# Designing a minibinder against a DUF3349 domain-containing protein

The target is a DUF3349 domain-containing protein from Hyalangium.

Target sequence: MKLNISDSDPLKPVCEVLVRAFPNGVPESLYPALLSVLCEEMSFRAVARAIDVTFGIDYITVLNDAFGTQVRNIPPAAEVQTVRERLRQSGYEELPDE

Starting binder sequence: SRIEISPEARYYYEQLKKEPDASVFFNLFTLFFDALSAEGKLDEVIELTKALLSGEDGIIKNAKAEAIAEKFLEVAYKERAKQ

Computed backbone of the complex, before any changes:
């Protein structure tokens, strides 16, 4: 999967992590957990843009789904831990906070 | 003492005060939150959401809308803490 993002874009490193963690796209069952984990450190707007760029899911759709993970659709802890481990193995923990 | 926000954000706030059904209310809150975040006005999300819940600008009349607004307030505090 190839990223359509500028080399100078501050989101490029996290988008590269996402491609490594989910090279064939994020499974539907893990999608809410992925949004929840990313929103721990990133703004909702940054998450929505990163997911749009990486996986081609519409920005407003992602934004609404991300709020949903905090407001009405809390992902199961097991799915959250699965996503954390995938992201960790793909270099997520080595990115700067912010 | 009117909080200064864009006409777009003000429009979403006025629609929230009408307390539409829960699905529409949630979607409007998303748009409201996004519009103010884009303006750098996360404090104003907090202030206006409190006003909705306290009755200053309108009383939340159904429990689902109130619960949604309370959760968005929690989210706004968390989002601000990330800065």

All structures, and all verdicts on whether binding rises, falls or holds steady, are computed rather than measured.

## Binder Phe26 and the target patch from Asn64 to Arg72

What happens when the binder changes from phenylalanine 26 to asparagine and serine 37 to asparagine?

Prediction: The mutant is predicted to bind much more weakly than the parent sequence, the best design so far. Phe26, on binder helix 2, rests against target Asn64, Phe67, Gly68, Val71 and Arg72, while Ser37 only grazes target Arg45. A small polar amide probably cannot replace the ring, but the mutant has no reliable bound structure to confirm this.

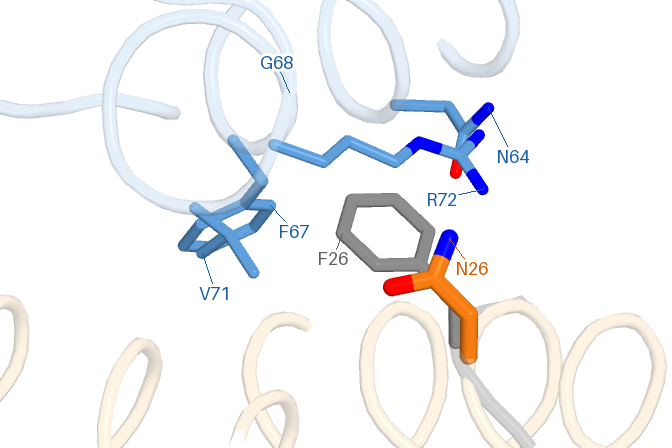
Phenylalanine 26 to asparagine is overlaid on the parent pose near target Phe67 and Val71, with the old side chain gray, the new one orange and target residues blue. Only one of the repeated predictions is pictured each time, with dashes for its possible hydrogen bonds; the text goes by what most predictions agree on, which may be fewer bonds.

How does the binder fare with phenylalanine 26 to alanine and isoleucine 68 to valine?

Prediction: It is predicted to bind far worse. Alanine removes the ring, and valine shortens a helix 4 residue that just brushes target Val71. Lost nonpolar contact is a plausible cause, although the mutant's placement is uncertain.

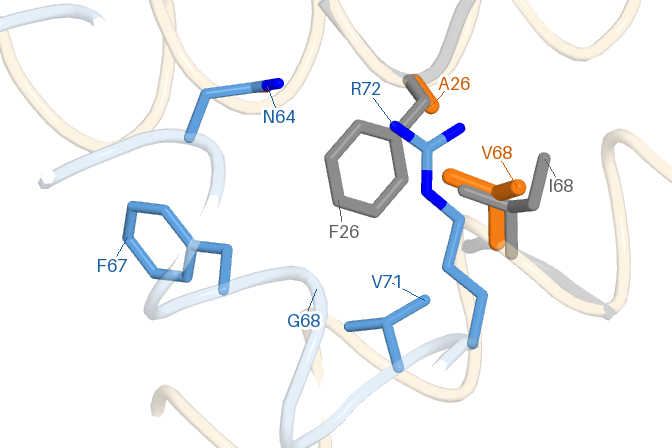
Phenylalanine 26 to alanine and isoleucine 68 to valine are overlaid on the parent pose beside target Phe67 and Val71.

What if isoleucine 68 to valine comes with phenylalanine 26 to tyrosine?

Prediction: This mutant is also predicted to bind much more weakly. Tyrosine keeps the ring but adds a hydroxyl, which may be hard to accommodate near target Gly68 and Val71. No dependable complex emerges, and binder Val68 could share the blame.

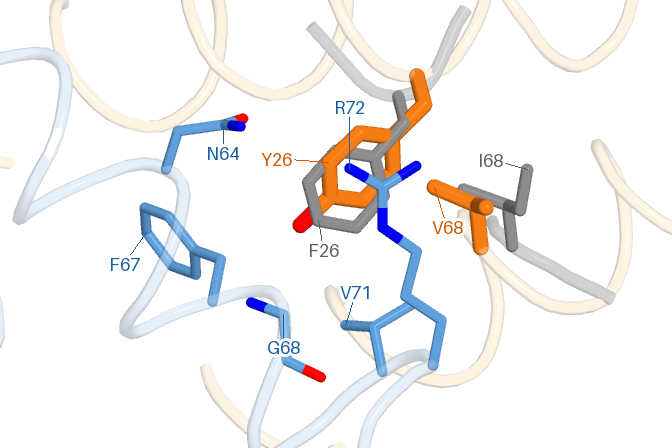
Phenylalanine 26 to tyrosine and isoleucine 68 to valine are overlaid on the parent pose near target Gly68 and Val71.

What follows from phenylalanine 26 to tryptophan with glutamate 79 to methionine?

Prediction: The binder is predicted to bind far worse. In the parent sequence, Glu79 on helix 4 lies against target Ser43 and Phe44 and hydrogen-bonds to the Phe44 backbone. Methionine lacks its carboxylate, and tryptophan may be too bulky for position 26, but the new contacts cannot be established.

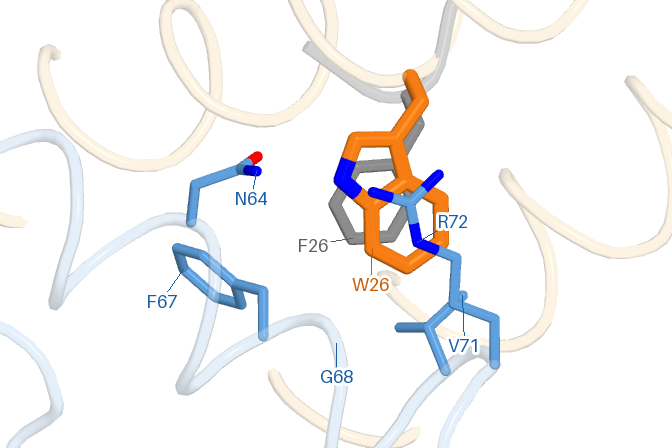
Phenylalanine 26 to tryptophan is overlaid on the parent pose beside target Phe67, Val71 and Arg72.

## Helix 2 along target Arg45, Leu63 and Phe67

How do serine 37 to alanine and glutamate 66 to glutamine affect the binder?

Prediction: The mutant is predicted to bind more tightly, and it becomes the parent sequence. Ala37, like serine, only skims target Arg45, and position 66 makes no lasting target contact either way. Elsewhere, binder Leu31 now packs against target Ile60, and binder Asp34 against target Tyr59. Alanine's preference for helices may steady helix 2, but the two replacements cannot be separated.

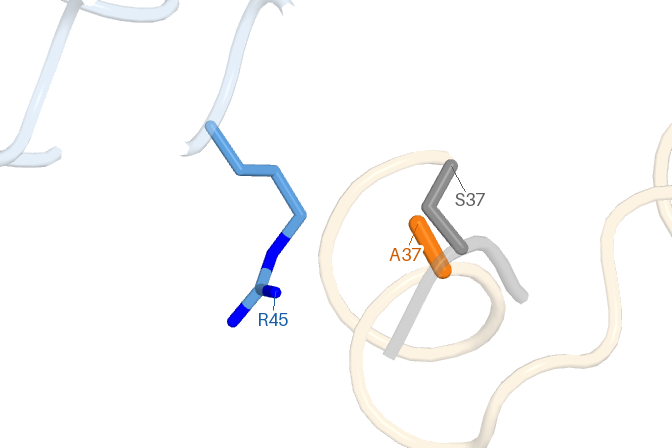
Serine 37 to alanine is shown beside target Arg45.

What is the effect of glutamate 4 to proline with threonine 30 to valine?

Prediction: This binder is predicted to bind better, so both replacements are carried forward. Position 4 sits in a loop and stays out of steady contact with the target. Val30 keeps threonine's packing against target Leu63, Asn64 and Phe67 but gives up its hydrogen bond to Asn64. Binder Phe26 and Asn27 also lose contacts with Asn64, and Leu31 loosens from target Ile60. The contacts alone do not explain the gain, though a methyl may suit this largely nonpolar patch better than a hydroxyl.

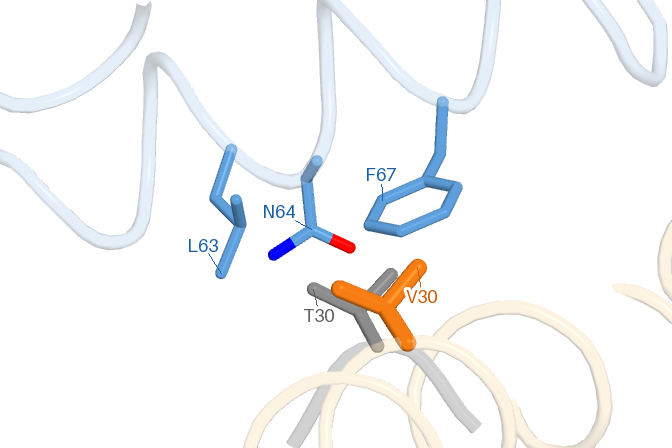
Threonine 30 to valine is shown with target Leu63, Asn64 and Phe67.

How does a mutant with leucine 31 to glutamate and alanine 38 to phenylalanine compare?

Prediction: It is predicted to bind more weakly. Phe38 leans on target Arg45, which alanine hardly reaches, while position 31 remains at the fringe of target Ile60. A charge near that nonpolar side chain may cost more than the ring contributes.

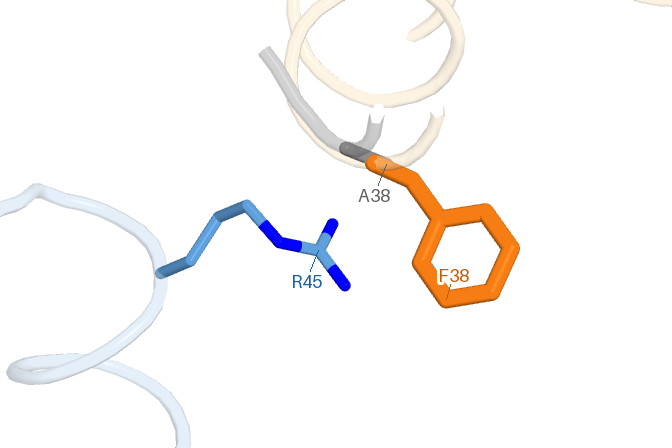
Alanine 38 to phenylalanine is shown next to target Arg45.

What about serine 23 to lysine with phenylalanine 33 to leucine?

Prediction: With these replacements, the binder is predicted to bind far worse. In the parent sequence, Ser23 grazes target Arg72 and Phe33 meets target Phe67. Lysine could repel the arginine, and leucine would remove an aromatic pairing, but no trustworthy pose supports either explanation.

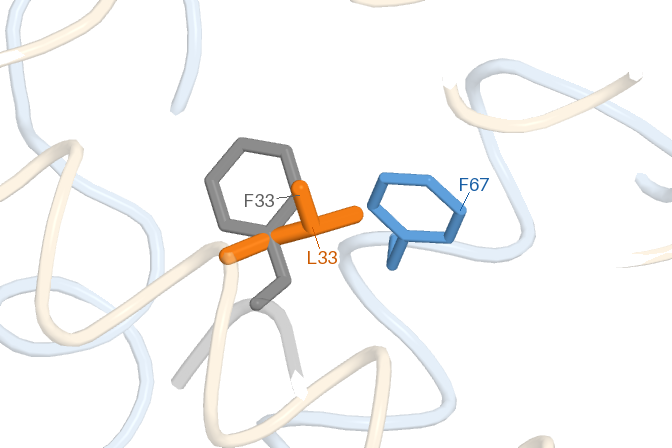
Phenylalanine 33 to leucine is shown with target Phe67.

## Helices 2 and 4 around target Phe44 and Phe67

What results from phenylalanine 26 to isoleucine with valine 75 to phenylalanine?

Prediction: The mutant is predicted to bind much more weakly. Ile26 retains target Phe67 but loses Gly68, Val71 and Arg72. On helix 4, Phe75 touches target Phe44, Phe67 and Gln70, as valine does. Binder Val30 and Phe33 come away from Phe67, and binder Phe72 from Val71, although Leu31 regains target Ile60. Redistributing bulk appears to disturb the fit of both helices.

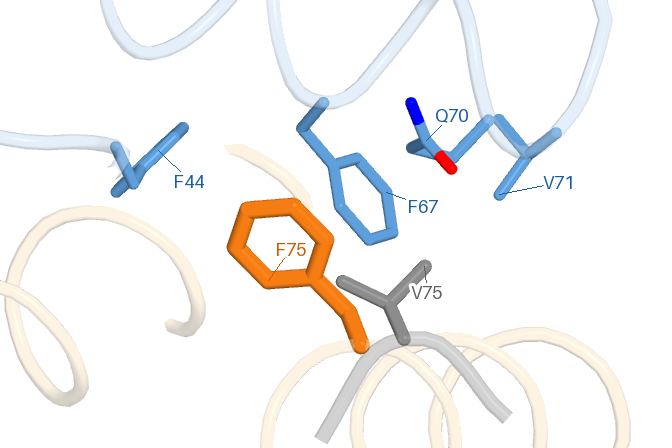
Valine 75 to phenylalanine is shown among target Phe44, Phe67 and Gln70.

How does the binder respond to phenylalanine 26 to histidine and valine 75 to isoleucine?

Prediction: It is predicted to bind far worse. His26 keeps target Phe67, Val71 and Arg72 and adds a hydrogen bond to Arg72, but loses Gly68. Ile75 keeps valine's partners, while binder Phe72 leaves Val71. Further hydrogen bonds join binder Asn27 to target Asn64 and the binder's Asp34 backbone to target Arg45. These polar gains apparently cannot offset poorer nonpolar packing.

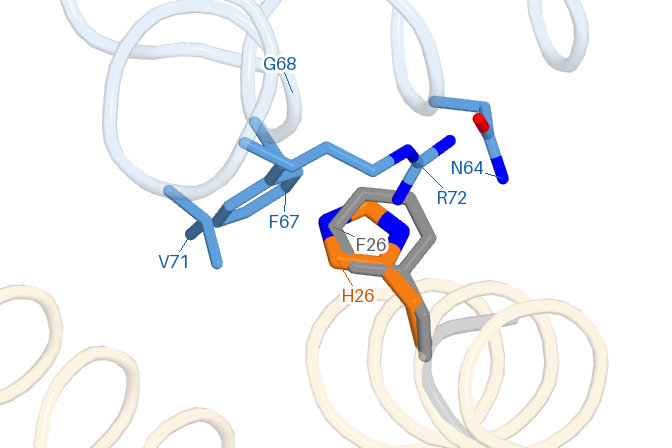
Phenylalanine 26 to histidine is shown with target Phe67, Val71 and Arg72.

What do phenylalanine 26 to lysine and lysine 82 to arginine do together?

Prediction: They give a mutant that is predicted to bind much more weakly. The parent's Lys82, on helix 4, hydrogen-bonds to the backbone of target Cys39 and Met42 and rests on Met42. Arginine keeps that charge in another shape, whereas Lys26 would bring a positive charge near target Arg72. Repulsion is possible, but the binding arrangement is unresolved.

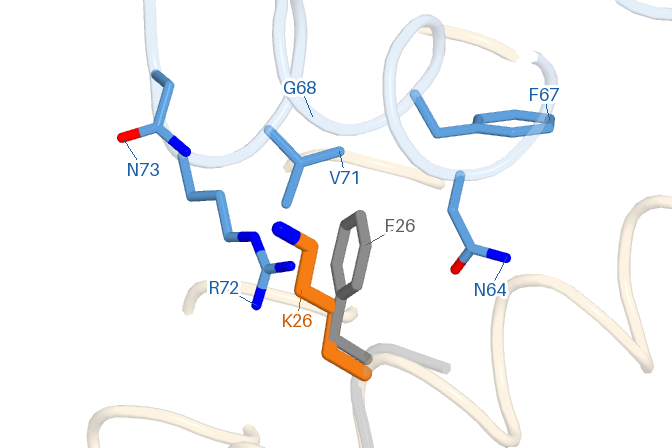
Phenylalanine 26 to lysine is overlaid on the parent pose near target Phe67, Val71 and Arg72.

What is expected for phenylalanine 33 to tyrosine with glutamate 79 to isoleucine?

Prediction: This mutant is predicted to bind far worse. Isoleucine's side chain cannot reproduce the hydrogen bond to the backbone of target Phe44, and tyrosine would add a hydroxyl near target Phe67. Without a reliable complex, either could be responsible.

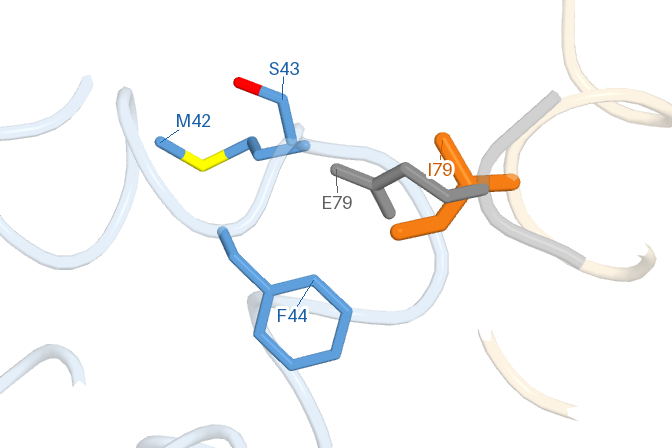
Glutamate 79 to isoleucine is overlaid on the parent pose beside target Met42, Ser43 and Phe44.

And if phenylalanine 33 to tyrosine is paired with valine 30 to alanine?

Prediction: Again the binder is predicted to bind much more weakly. Both positions still touch target Phe67, and binder Asp34 gains packing against target Arg45, but Ala30 no longer reaches target Leu63 or Asn64. Alanine probably leaves a gap, and the tyrosine hydroxyl may carry its own cost.

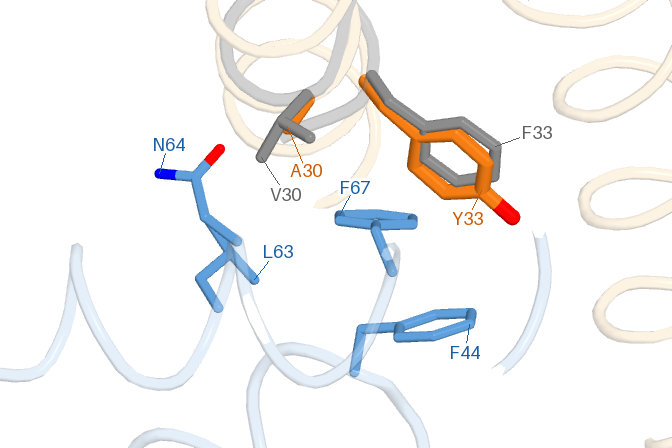
Valine 30 to alanine and phenylalanine 33 to tyrosine are shown with target Phe44, Leu63, Asn64 and Phe67.

## Target Arg72 and the neighboring nonpolar surface

What happens with serine 23 to aspartate and valine 75 to isoleucine?

Prediction: The mutant is predicted to bind more tightly and takes over as the parent sequence. Asp23 turns a glancing contact with target Arg72 into a salt bridge, while Ile75 offers slightly more bulk to target Phe44, Phe67 and Gln70. Binder Asn27 recovers its hydrogen bond to target Asn64, and Glu79 slips off target Ser43. Either replacement may help. Since Ile75 is acceptable here, histidine is the likelier problem in the earlier His26 mutant.

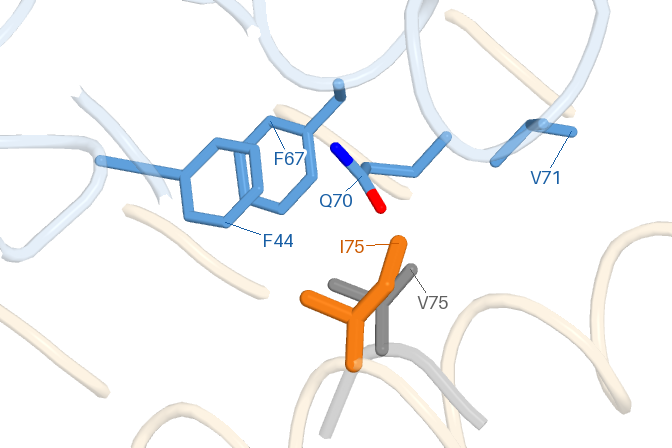
Valine 75 to isoleucine is shown among target Phe44, Phe67 and Gln70.

How do phenylalanine 26 to isoleucine and alanine 37 to glutamine perform?

Prediction: The resulting binder is predicted to bind far worse. Gln37 reaches far enough to pack against target Arg45, but Ile26 holds only target Val71 and Arg72, losing Phe67 and Gly68. The Asn27 hydrogen bond also disappears. In neither Ile26 mutant does the branched side chain span the patch that the flat ring covers.

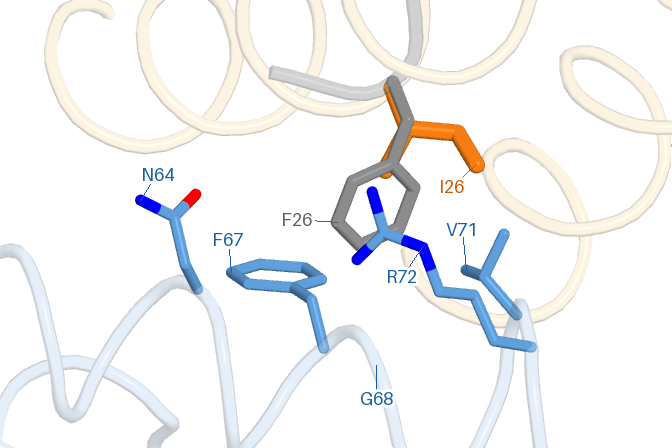
Phenylalanine 26 to isoleucine is shown with target Phe67, Gly68, Val71 and Arg72.

What comes of aspartate 23 to leucine with isoleucine 75 to leucine?

Prediction: This mutant is predicted to bind more weakly. Leu23 forfeits the salt bridge and scarcely meets target Arg72. Leu75 keeps isoleucine's partners, and binder Glu79 returns to target Ser43, so the missing charge pair is the most visible explanation.

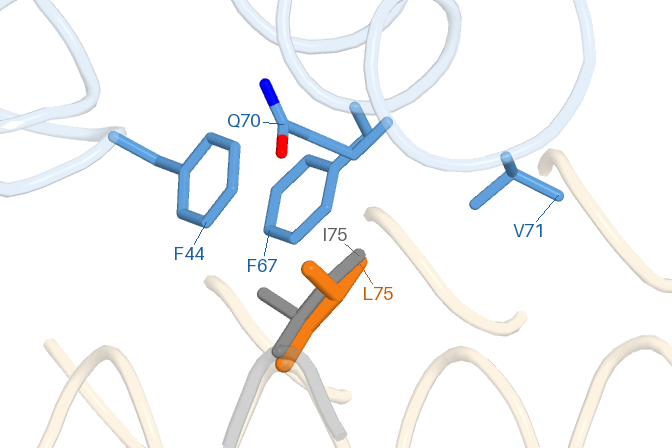
Isoleucine 75 to leucine is shown among target Phe44, Phe67 and Gln70.

How does the binder fare with asparagine 27 to tyrosine and phenylalanine 72 to tryptophan?

Prediction: It is predicted to bind much more weakly. Tyr27 trades the hydrogen bond to target Asn64 for packing against Ile60 and Asn64. Trp72 touches target Phe67 as phenylalanine does, and Glu79 regains target Ser43. The larger rings may crowd the interface, but the contacts do not fully account for so large a drop.

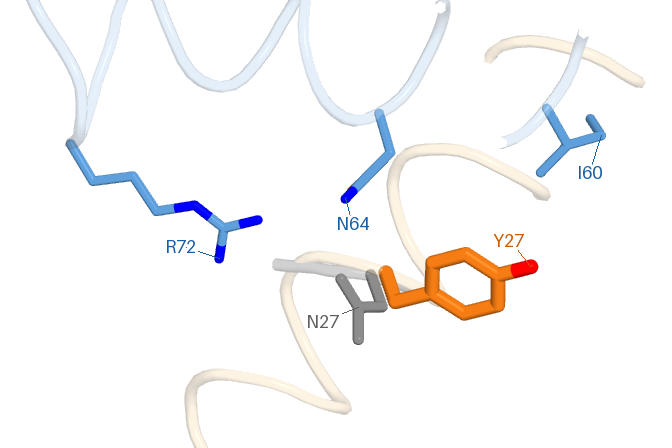
Asparagine 27 to tyrosine is shown with target Ile60, Asn64 and Arg72.

What is the outcome of phenylalanine 72 to serine with isoleucine 75 to leucine?

Prediction: The mutant is predicted to bind far worse. Ser72 only brushes target Phe67 and Val71, and Leu75 keeps target Phe44 and Gln70 but loses Phe67. Binder Phe29, Phe33 and Glu79 pick up target Phe67, Phe44 and Ser43, respectively, which seemingly cannot make up for helix 4 loosening from Phe67.

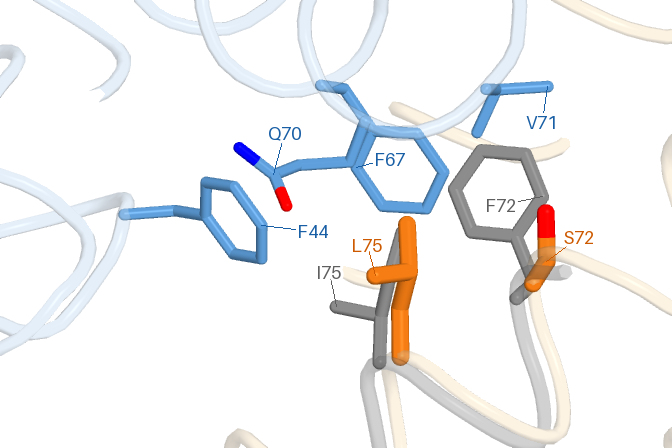
Isoleucine 75 to leucine and phenylalanine 72 to serine are shown with target Phe44, Phe67, Gln70 and Val71.

## The whole interface

The best design carries Pro4, Asp23, Val30, Ala37, Gln66 and Ile75. It is predicted to bind far better than the starting binder, with a confidently modelled interface.

Final binder sequence: SRIPISPEARYYYEQLKKEPDADVFFNLFVLFFDALAAEGKLDEVIELTKALLSGEDGIIKNAKAQAIAEKFLEIAYKERAKQ

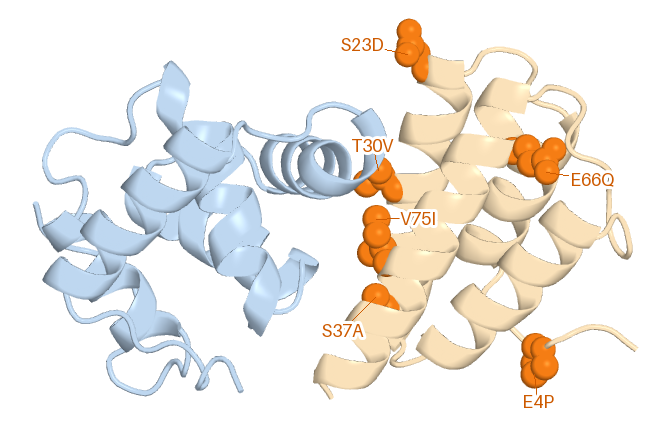
The final complex shows the target in pale blue and the binder in pale orange, with side chains that differ from the start as orange spheres.

The predictions favor a nonpolar cluster around target Phe67: phenylalanines at binder positions 26, 33 and 72, valine at 30 and isoleucine at 75. Phe26 looks especially demanding, since every mutant lacking it is predicted to bind far worse, though each also carries another replacement. Binder Ile68 and Lys71 extend the packing to target Val71.

Around this cluster, the favored design matches polar partners. Binder Asp23 pairs with target Arg72, Asp34 with target Arg45 and Tyr59, and Asn27 with target Asn64. Binder Glu79 hydrogen-bonds to the target backbone at Phe44, and Lys82 at Cys39 and Met42.

The paired replacements suggest avoiding small or polar residues in the cluster, larger rings at positions 26, 27, 33, 72 and 75, a positive charge facing target Arg72, and a nonpolar side chain at 79. Extra contacts at the edge are not predicted to rescue a poorly packed center.